Biochemist: This site on sulfite reductase mixes flexible, positively charged side chains with tyrosine rings and small polar groups. A binder has to cover the rings while replacing the water that the polar groups give up. Ours is a nanobody, numbered sequentially along the chain rather than by an antibody convention.

The target sequence is: MDKEELKKAIYQLIEQSAGKKKYKQADVIKHFRQQGIPDAETKAAIRELIDAGDLIYTYFGGSYIELGEKRKGA

The starting nanobody is: QVQLVETGGGLVQPGGSLRLSCTASGFDFYNGLSTWYRQAPGKQRELVAVIDSPGGGQNYTDSVRGRFTISRDNTKNMVYLQMNSLKPEDTAVYYCNVDDSESWGQGTQVTVSS

Co-folded model of the target and the binder:
């Protein structure tokens, strides 16, 4: 799975879970590890999504990943 | 597994300052999410501060905002928590964590008492 495919898959995981389940970074890393993706690749892809504003960290009661500000209106 | 070591705790008077340090073997603080938590007796472990990799920024729980600063030294591969204007309610064992892992160090005791 290349980087752009992985980024899309991560985004879709978070998007499909919005309003249902909150994911920590460790949960996302574990999810893709179980599919054979090295942790470092998943972490780098999360980083790119955060830097682009597609995802954000939220810090109420834990460190969770959610859709970014520019995506919530979609 | 990541091995975490917290240092820098101690006994201080209200209004005092401490600087906590976190080292972790097997983790690159530059490219990861690093957090400080604290646990007071009889309470659940709570988030205090978080620092992301470069470009991601920092954040704090409301009760410490403006008084605590999380920072990273990439040369030394260390994460710090500068605690200023300490209050008795800051008394707790402080823990660092990386990528919200299940691995925890022993923590470092901070006691704020007159």
């Amino acid at each position: 799975m290349d980087k752009e495919e992985l980024k899309k898959a991560i985004y879709q995981l978070i998007e499909q879970s919005a309003g249902k389940k909150k994911y920590k970074q460790a949960d996302v890393i574990k999810h893709f590890r179980q599919q054979g993706i090295p942790d470092a690749e998943t972490k780098a892809a999360i980083r790119e999504l955060i830097d682009a504003g597609d995802l954000i960290y939220t810090y109420f009661g834990g460190s969770y990943i959610e859709l970014g500000e520019k995506r919530k209106g979609a | 597994q990541v091995q975490l070591v917290e240092t820098g705790g101690g006994l201080v008077q209200p209004g005092g300052s401490l600087r906590l340090s976190c080292t972790a073997s097997g983790f690159d603080f530059y490219n990861g999410l690093s957090t400080w938590y604290r646990q007071a007796p009889g309470k659940q472990r709570e988030l205090v501060a978080v620092i992301d990799s470069p470009g991601g920024g920092q954040n704090y729980t409301d009760s410490v905002r403006g008084r605590f600063t999380i920072s990273r030294d990439n040369t030394k591969n260390m994460v710090y928590l500068q605690m200023n204007s300490l209050k008795p309610e800051d008394t707790a064992v402080y823990y660092c964590n990386v990528d919200d892992s299940e691995s925890w160090g022993q923590g470092t005791q901070v006691t704020v008492s007159s």

Structural biologist: None of these binders has been made or assayed, so every structure and outcome is computed. The starting design is our initial baseline, and it has no reliable predicted placement on the target.

Biochemist: What does L33T/D99L do, in the binder's CDR1 and CDR3 loops?

Structural biologist: The pair is computed to be unfavorable. It trades a hydrophobic side chain for a polar one and an acid for a hydrocarbon, but with neither design convincingly docked, contacts cannot explain why.

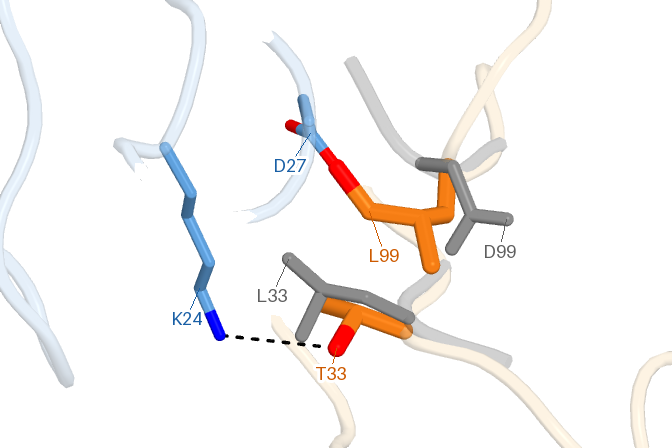
L33T/D99L near target K24 and D27, with the old binder overlaid on the new pose; in close-ups, old side chains are gray, new ones orange and target residues blue. Only one of the repeated predictions is pictured each time, with dashes for its possible hydrogen bonds; only those that persist from model to model count as bonds in the text.

Biochemist: And D100Y, in CDR3?

Structural biologist: The calculation disfavors it. An aromatic ring in place of the acid leaves the binding mode unresolved, and the baseline stays.

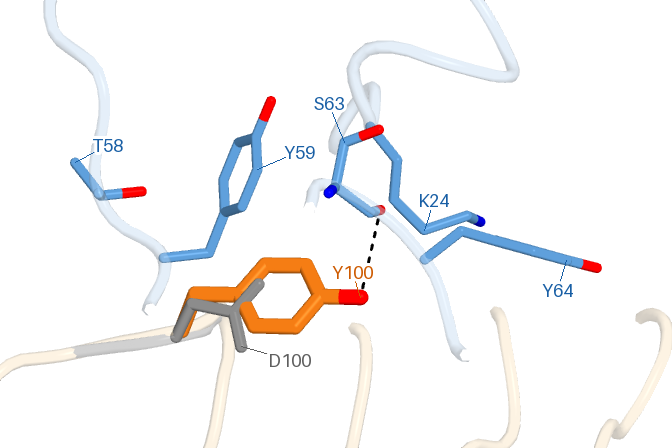
D100Y near target K24, Y59, S63 and Y64, with the old binder overlaid on the new pose.

Biochemist: L33I only moves a branch point. What happens?

Structural biologist: It is superior by the score and becomes the baseline. A credible complex appears, with binder I33 against target Q25, Y57 and S63. Isoleucine branches closer to the backbone than leucine, so I infer that its shape suits this surface or steadies the loop.

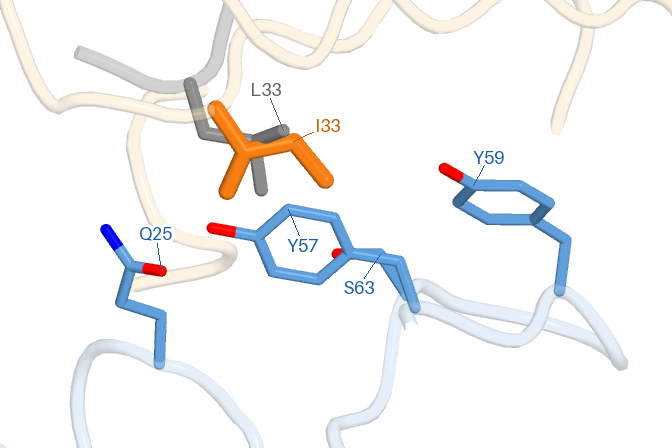
L33I with target Q25, Y57, Y59 and S63.

Biochemist: How about D52E, in CDR2?

Structural biologist: That mutant is disfavored. Binder D52 rests against target Y57, whereas the glutamate version has no dependable pose. The charge is unchanged, so the extra length may fit poorly in these surroundings.

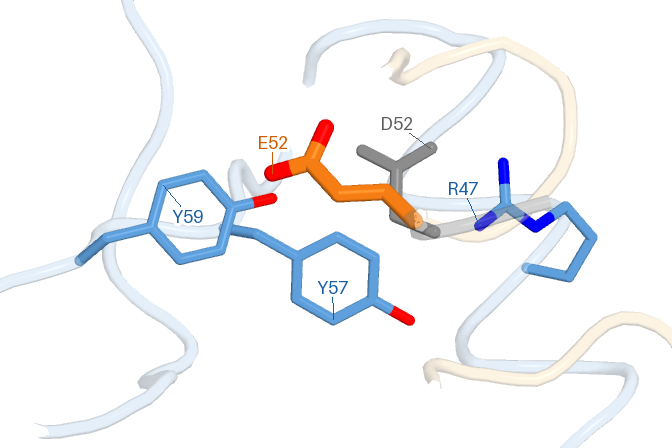
D52E overlaid on the baseline pose, near target R47, Y57 and Y59.

Biochemist: What about N31Y/D100A, spanning CDR1 and CDR3?

Structural biologist: It is computed to be strongly unfavorable. In the baseline, binder N31 makes a backbone hydrogen bond to target Q25 and touches K43. Binder D100 lies against target K24 and hydrogen-bonds to both the backbone and side chain of S63. The mutant's placement becomes uncertain, and either mutation could be responsible.

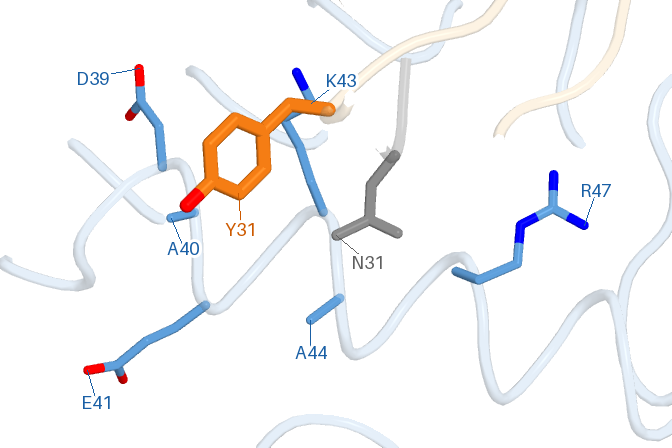
N31Y overlaid on the baseline pose, near target A40, K43, A44 and R47.

Biochemist: Does N59A, in CDR2, make a difference?

Structural biologist: It is essentially neutral by the score, so we keep asparagine. Both side chains contact the target's Y59, suggesting that the amide is dispensable.

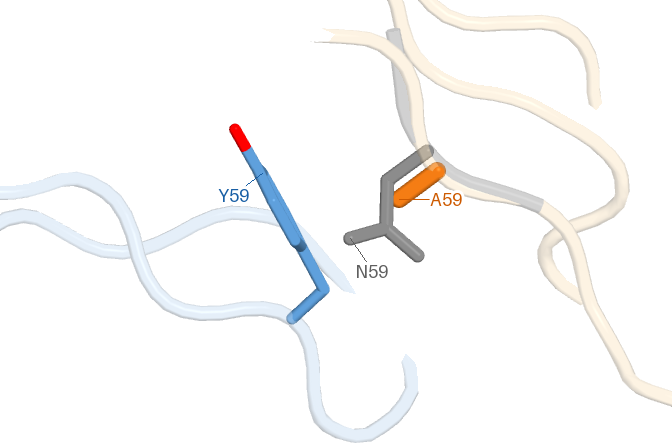
Binder N59A beside target Y59.

Biochemist: And F27D, in CDR1?

Structural biologist: The calculation heavily disfavors it. Binder F27 only grazes target K43, yet with aspartate the complex is no longer well defined. So little contact doesn't explain the loss; perhaps the ring supports the loop itself.

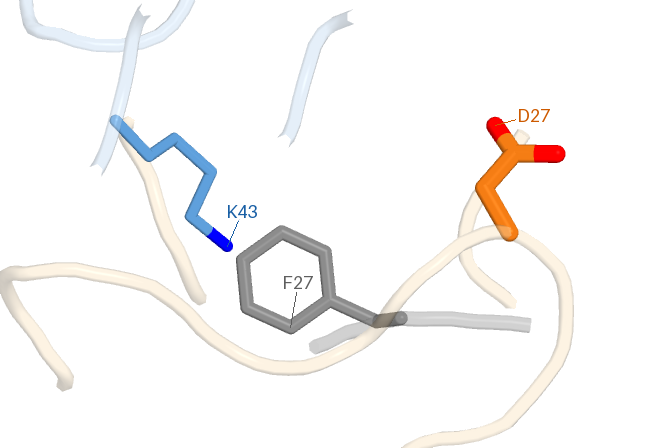
F27D overlaid on the baseline pose, near target K43.

Biochemist: What comes of D99E/D100A, both in CDR3?

Structural biologist: This mutant is far inferior by the score. Baseline D99 forms a salt bridge with target K43, hydrogen-bonds to Q25, packs against Q25 and A26, and makes a backbone-to-backbone hydrogen bond with A26. Lengthening it while removing D100's carboxylate leaves no trustworthy pose. Both changes could disturb this polar network, and I can't separate them.

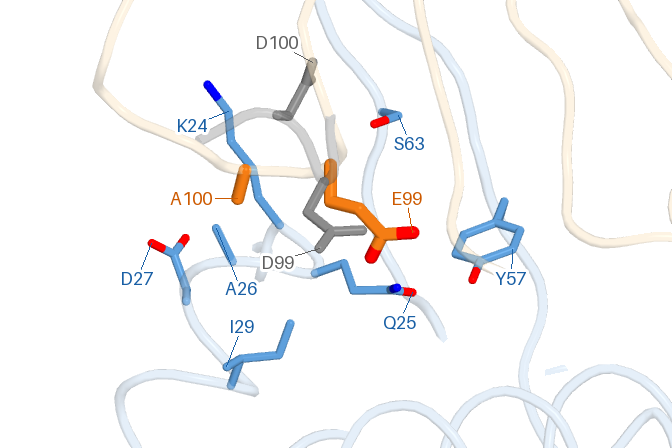
D99E/D100A overlaid on the baseline pose, near target K24, Q25, A26 and S63.

Biochemist: How does F27D/G32S fare, within CDR1?

Structural biologist: It is computed to be favorable, and both mutations enter the baseline. Binder G32 only brushes target Q25 and K43, but S32 hydrogen-bonds to K43. Binder D27 sits near target D39, a potentially repulsive pairing. Since F27D alone does badly on the same baseline, the serine evidently makes the difference, probably by giving the lysine a partner. Whether aspartate adds anything is unknown.

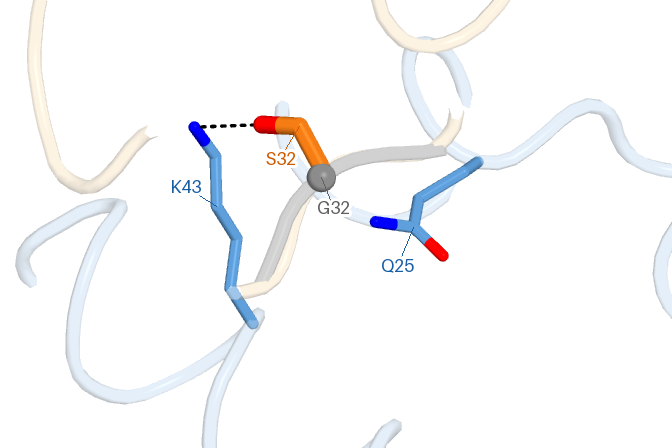
G32S with target Q25 and K43.

Biochemist: What about V50A, in CDR2?

Structural biologist: The calculation favors it, and we carry it forward. Alanine keeps valine's contact with target Y59, binder I33 now reaches that ring too, and binder D27 no longer crowds target D39. The smaller side chain plausibly lets the surfaces settle together differently.

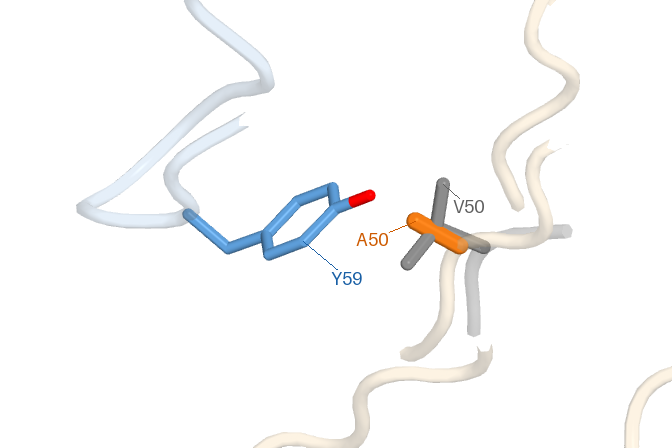
V50A beside target Y59.

Biochemist: And Q58A, further along CDR2?

Structural biologist: The score is about level, and the baseline stands. Neither side chain touches the target consistently, which fits that indifference.

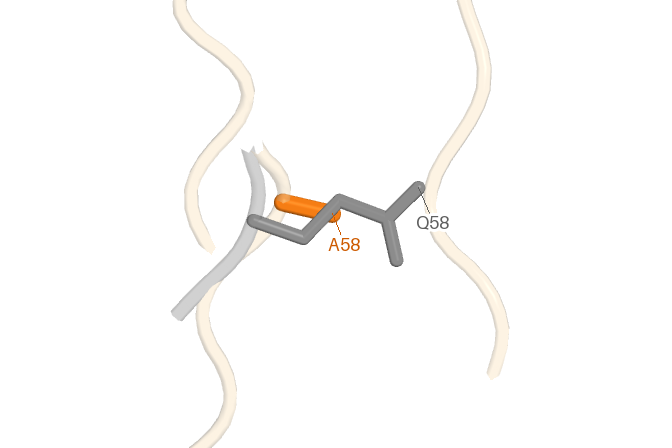
Q58A, with no target residue close enough to draw.

Biochemist: What does N31D/D52G do across CDR1 and CDR2?

Structural biologist: It is strongly disfavored. Baseline N31 has its backbone bond to target Q25 and lies against K43 and R47, while D52 contacts Y57. An acid near those basic residues might look attractive, but the mutant has no convincing placement. The glycine also removes a contacting side chain, so the cause is ambiguous.

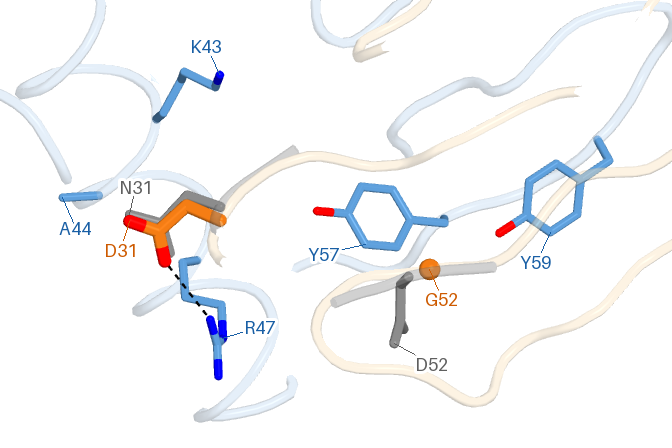
N31D/D52G with target K43, A44, R47, Y57 and Y59.

Biochemist: And N31R by itself?

Structural biologist: That is computed to be very unfavorable. Binder R31 touches target K43 and A44 but loses asparagine's contact with R47 and the backbone bond to Q25. Framework L47 of the binder also leaves target G62. A long cation probably fits badly among basic neighbors, although every mutant replacing N31 does poorly, so charge may be only part of it.

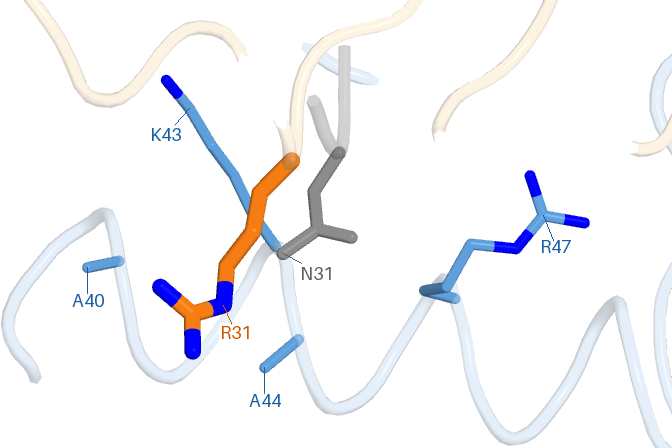
N31R with target A40, K43, A44 and R47.

Biochemist: What happens with A50V/G56S, both in CDR2?

Structural biologist: It is inferior by the score. Valine still touches target Y59, and position 56 has no persistent contact either way. Binder Y30 gains hydrogen bonds and packing with target R47, but I33 loses target Y59, L47 loses G62, and D99 loses its backbone bond to A26. This fits the earlier preference for alanine, though the serine may contribute.

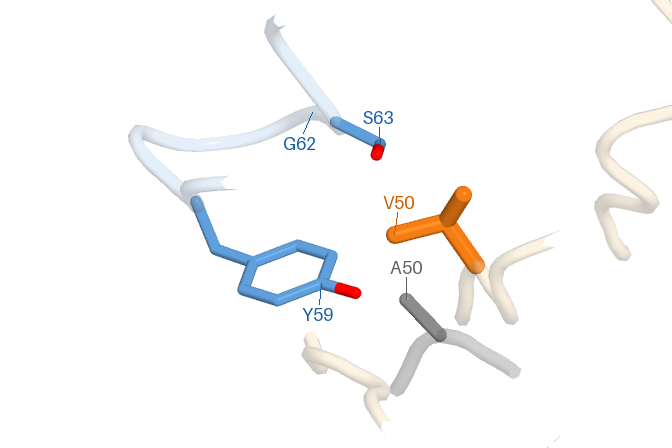
A50V with target Y59, G62 and S63.

Biochemist: What does D52E do on the present baseline?

Structural biologist: Here it is favored by the calculation and joins the baseline. Binder E52 retains the contact with target Y57 and adds a hydrogen bond to Y59, while D99 picks up target I29. The same mutation was disfavored before F27D, G32S and V50A, so its extra reach seems useful only in the rearranged interface.

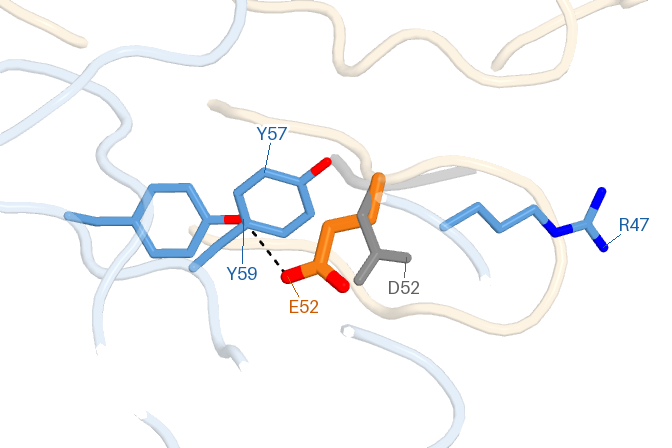
D52E with target R47, Y57 and Y59.

Biochemist: D100N swaps an acid for its amide. How does that go?

Structural biologist: It is computed to be highly unfavorable. Binder D100 contacts target K24 and hydrogen-bonds to S63, whereas asparagine yields no reliable complex. Their sizes are similar, so I infer a need for the carboxylate, whose oxygens both accept hydrogen bonds and whose charge complements the nearby lysine.

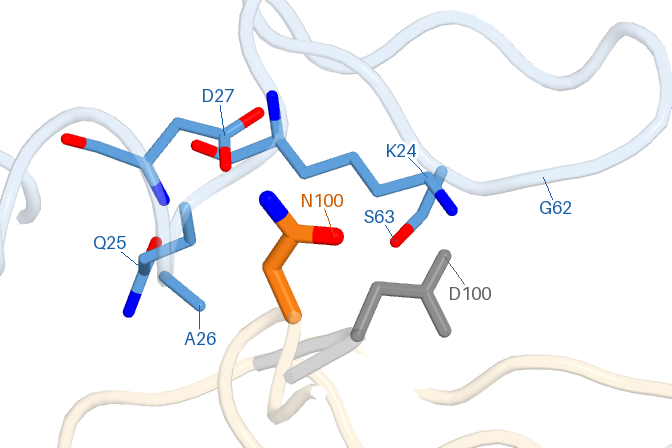
D100N overlaid on the baseline pose, near target K24, G62 and S63.

Biochemist: And G55S, in CDR2?

Structural biologist: The calculation disfavors it. Neither residue has a lasting target contact, but the interface shifts. Binder N31's backbone bond moves from target Q25 to K43, D27 loses its backbone bond to K43, and D28 leaves A40. New packing of binder I33 on target S63 and E52 on Y59 apparently doesn't compensate. Glycine may allow a turn that serine strains.

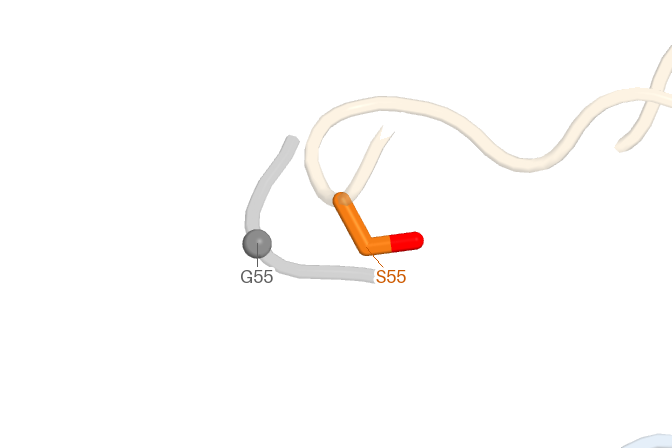
G55S, with no target residue close enough to draw.

Biochemist: What about S53E, in the same loop?

Structural biologist: That mutant is inferior by the score. Like serine, glutamate only skims target R47 and forms no salt bridge. Binder P54 gains packing against R47, but D27 loses its backbone bond to target K43, D28 loses A40, and I33 loses Q25. The added charge appears to unsettle CDR1 without finding a partner.

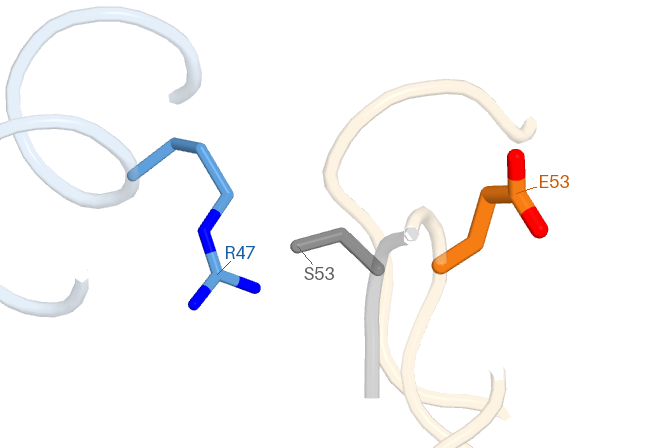
S53E beside target R47.

Biochemist: And D28E/S32K, in CDR1?

Structural biologist: The pair is strongly disfavored. Baseline D28 lies against target A40 and K43, and S32 hydrogen-bonds to K43; the mutant cannot be placed with confidence. Lysine would replace that hydroxyl with a like charge, but the longer acid could also be at fault.

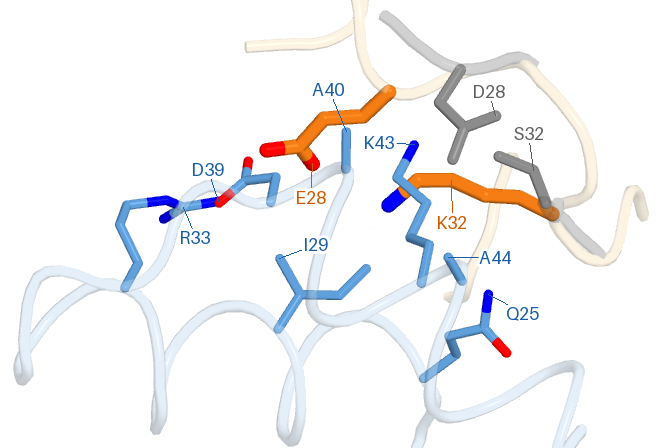
D28E/S32K overlaid on the baseline pose, near target Q25, D39, A40 and K43.

Biochemist: Which design comes out best overall?

Structural biologist: The baseline carrying F27D/G32S/L33I/V50A/D52E. It is far superior to the start by the score, with a confidently predicted interface.

Its sequence is: QVQLVETGGGLVQPGGSLRLSCTASGDDFYNSISTWYRQAPGKQRELVAAIESPGGGQNYTDSVRGRFTISRDNTKNMVYLQMNSLKPEDTAVYYCNVDDSESWGQGTQVTVSS

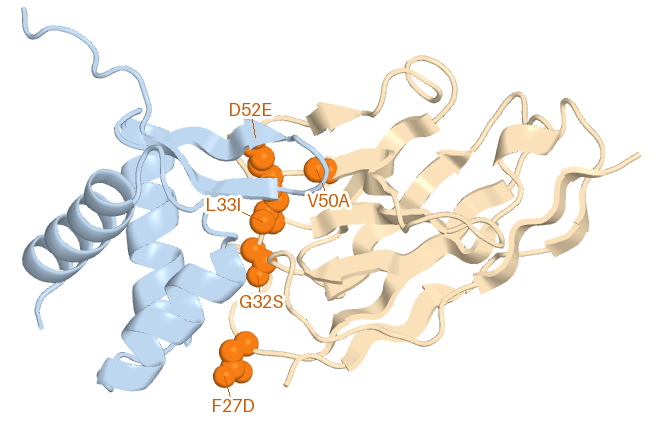
The final complex, with the target pale blue, the binder pale orange and side chains that differ from the start as orange spheres.

Biochemist: So what does this target want from a binder?

Structural biologist: The predictions favor compact polar groups around target K43: binder D99 for the salt bridge, S32 for a hydrogen bond, and D28 and N31 alongside. D99 and the backbone of N31 also engage target Q25. Binder position 100 appears to need aspartate, facing target K24 and S63.

At target Y57 and Y59, they favor a close fit: isoleucine at binder 33, a small alanine at 50 and, with the other mutations in place, glutamate at 52. Binder framework residues Y37 and L47 cover target G62, while binder positions 58 and 59 tolerate alanine.

They argue against arginine at binder 31, neutralizing D100, replacing G55 with serine, and adding an acid at 53 just because an arginine is near. Aspartate at binder 27 is favored only in the company of S32, so a mutation's predicted value has to be judged with its neighbors.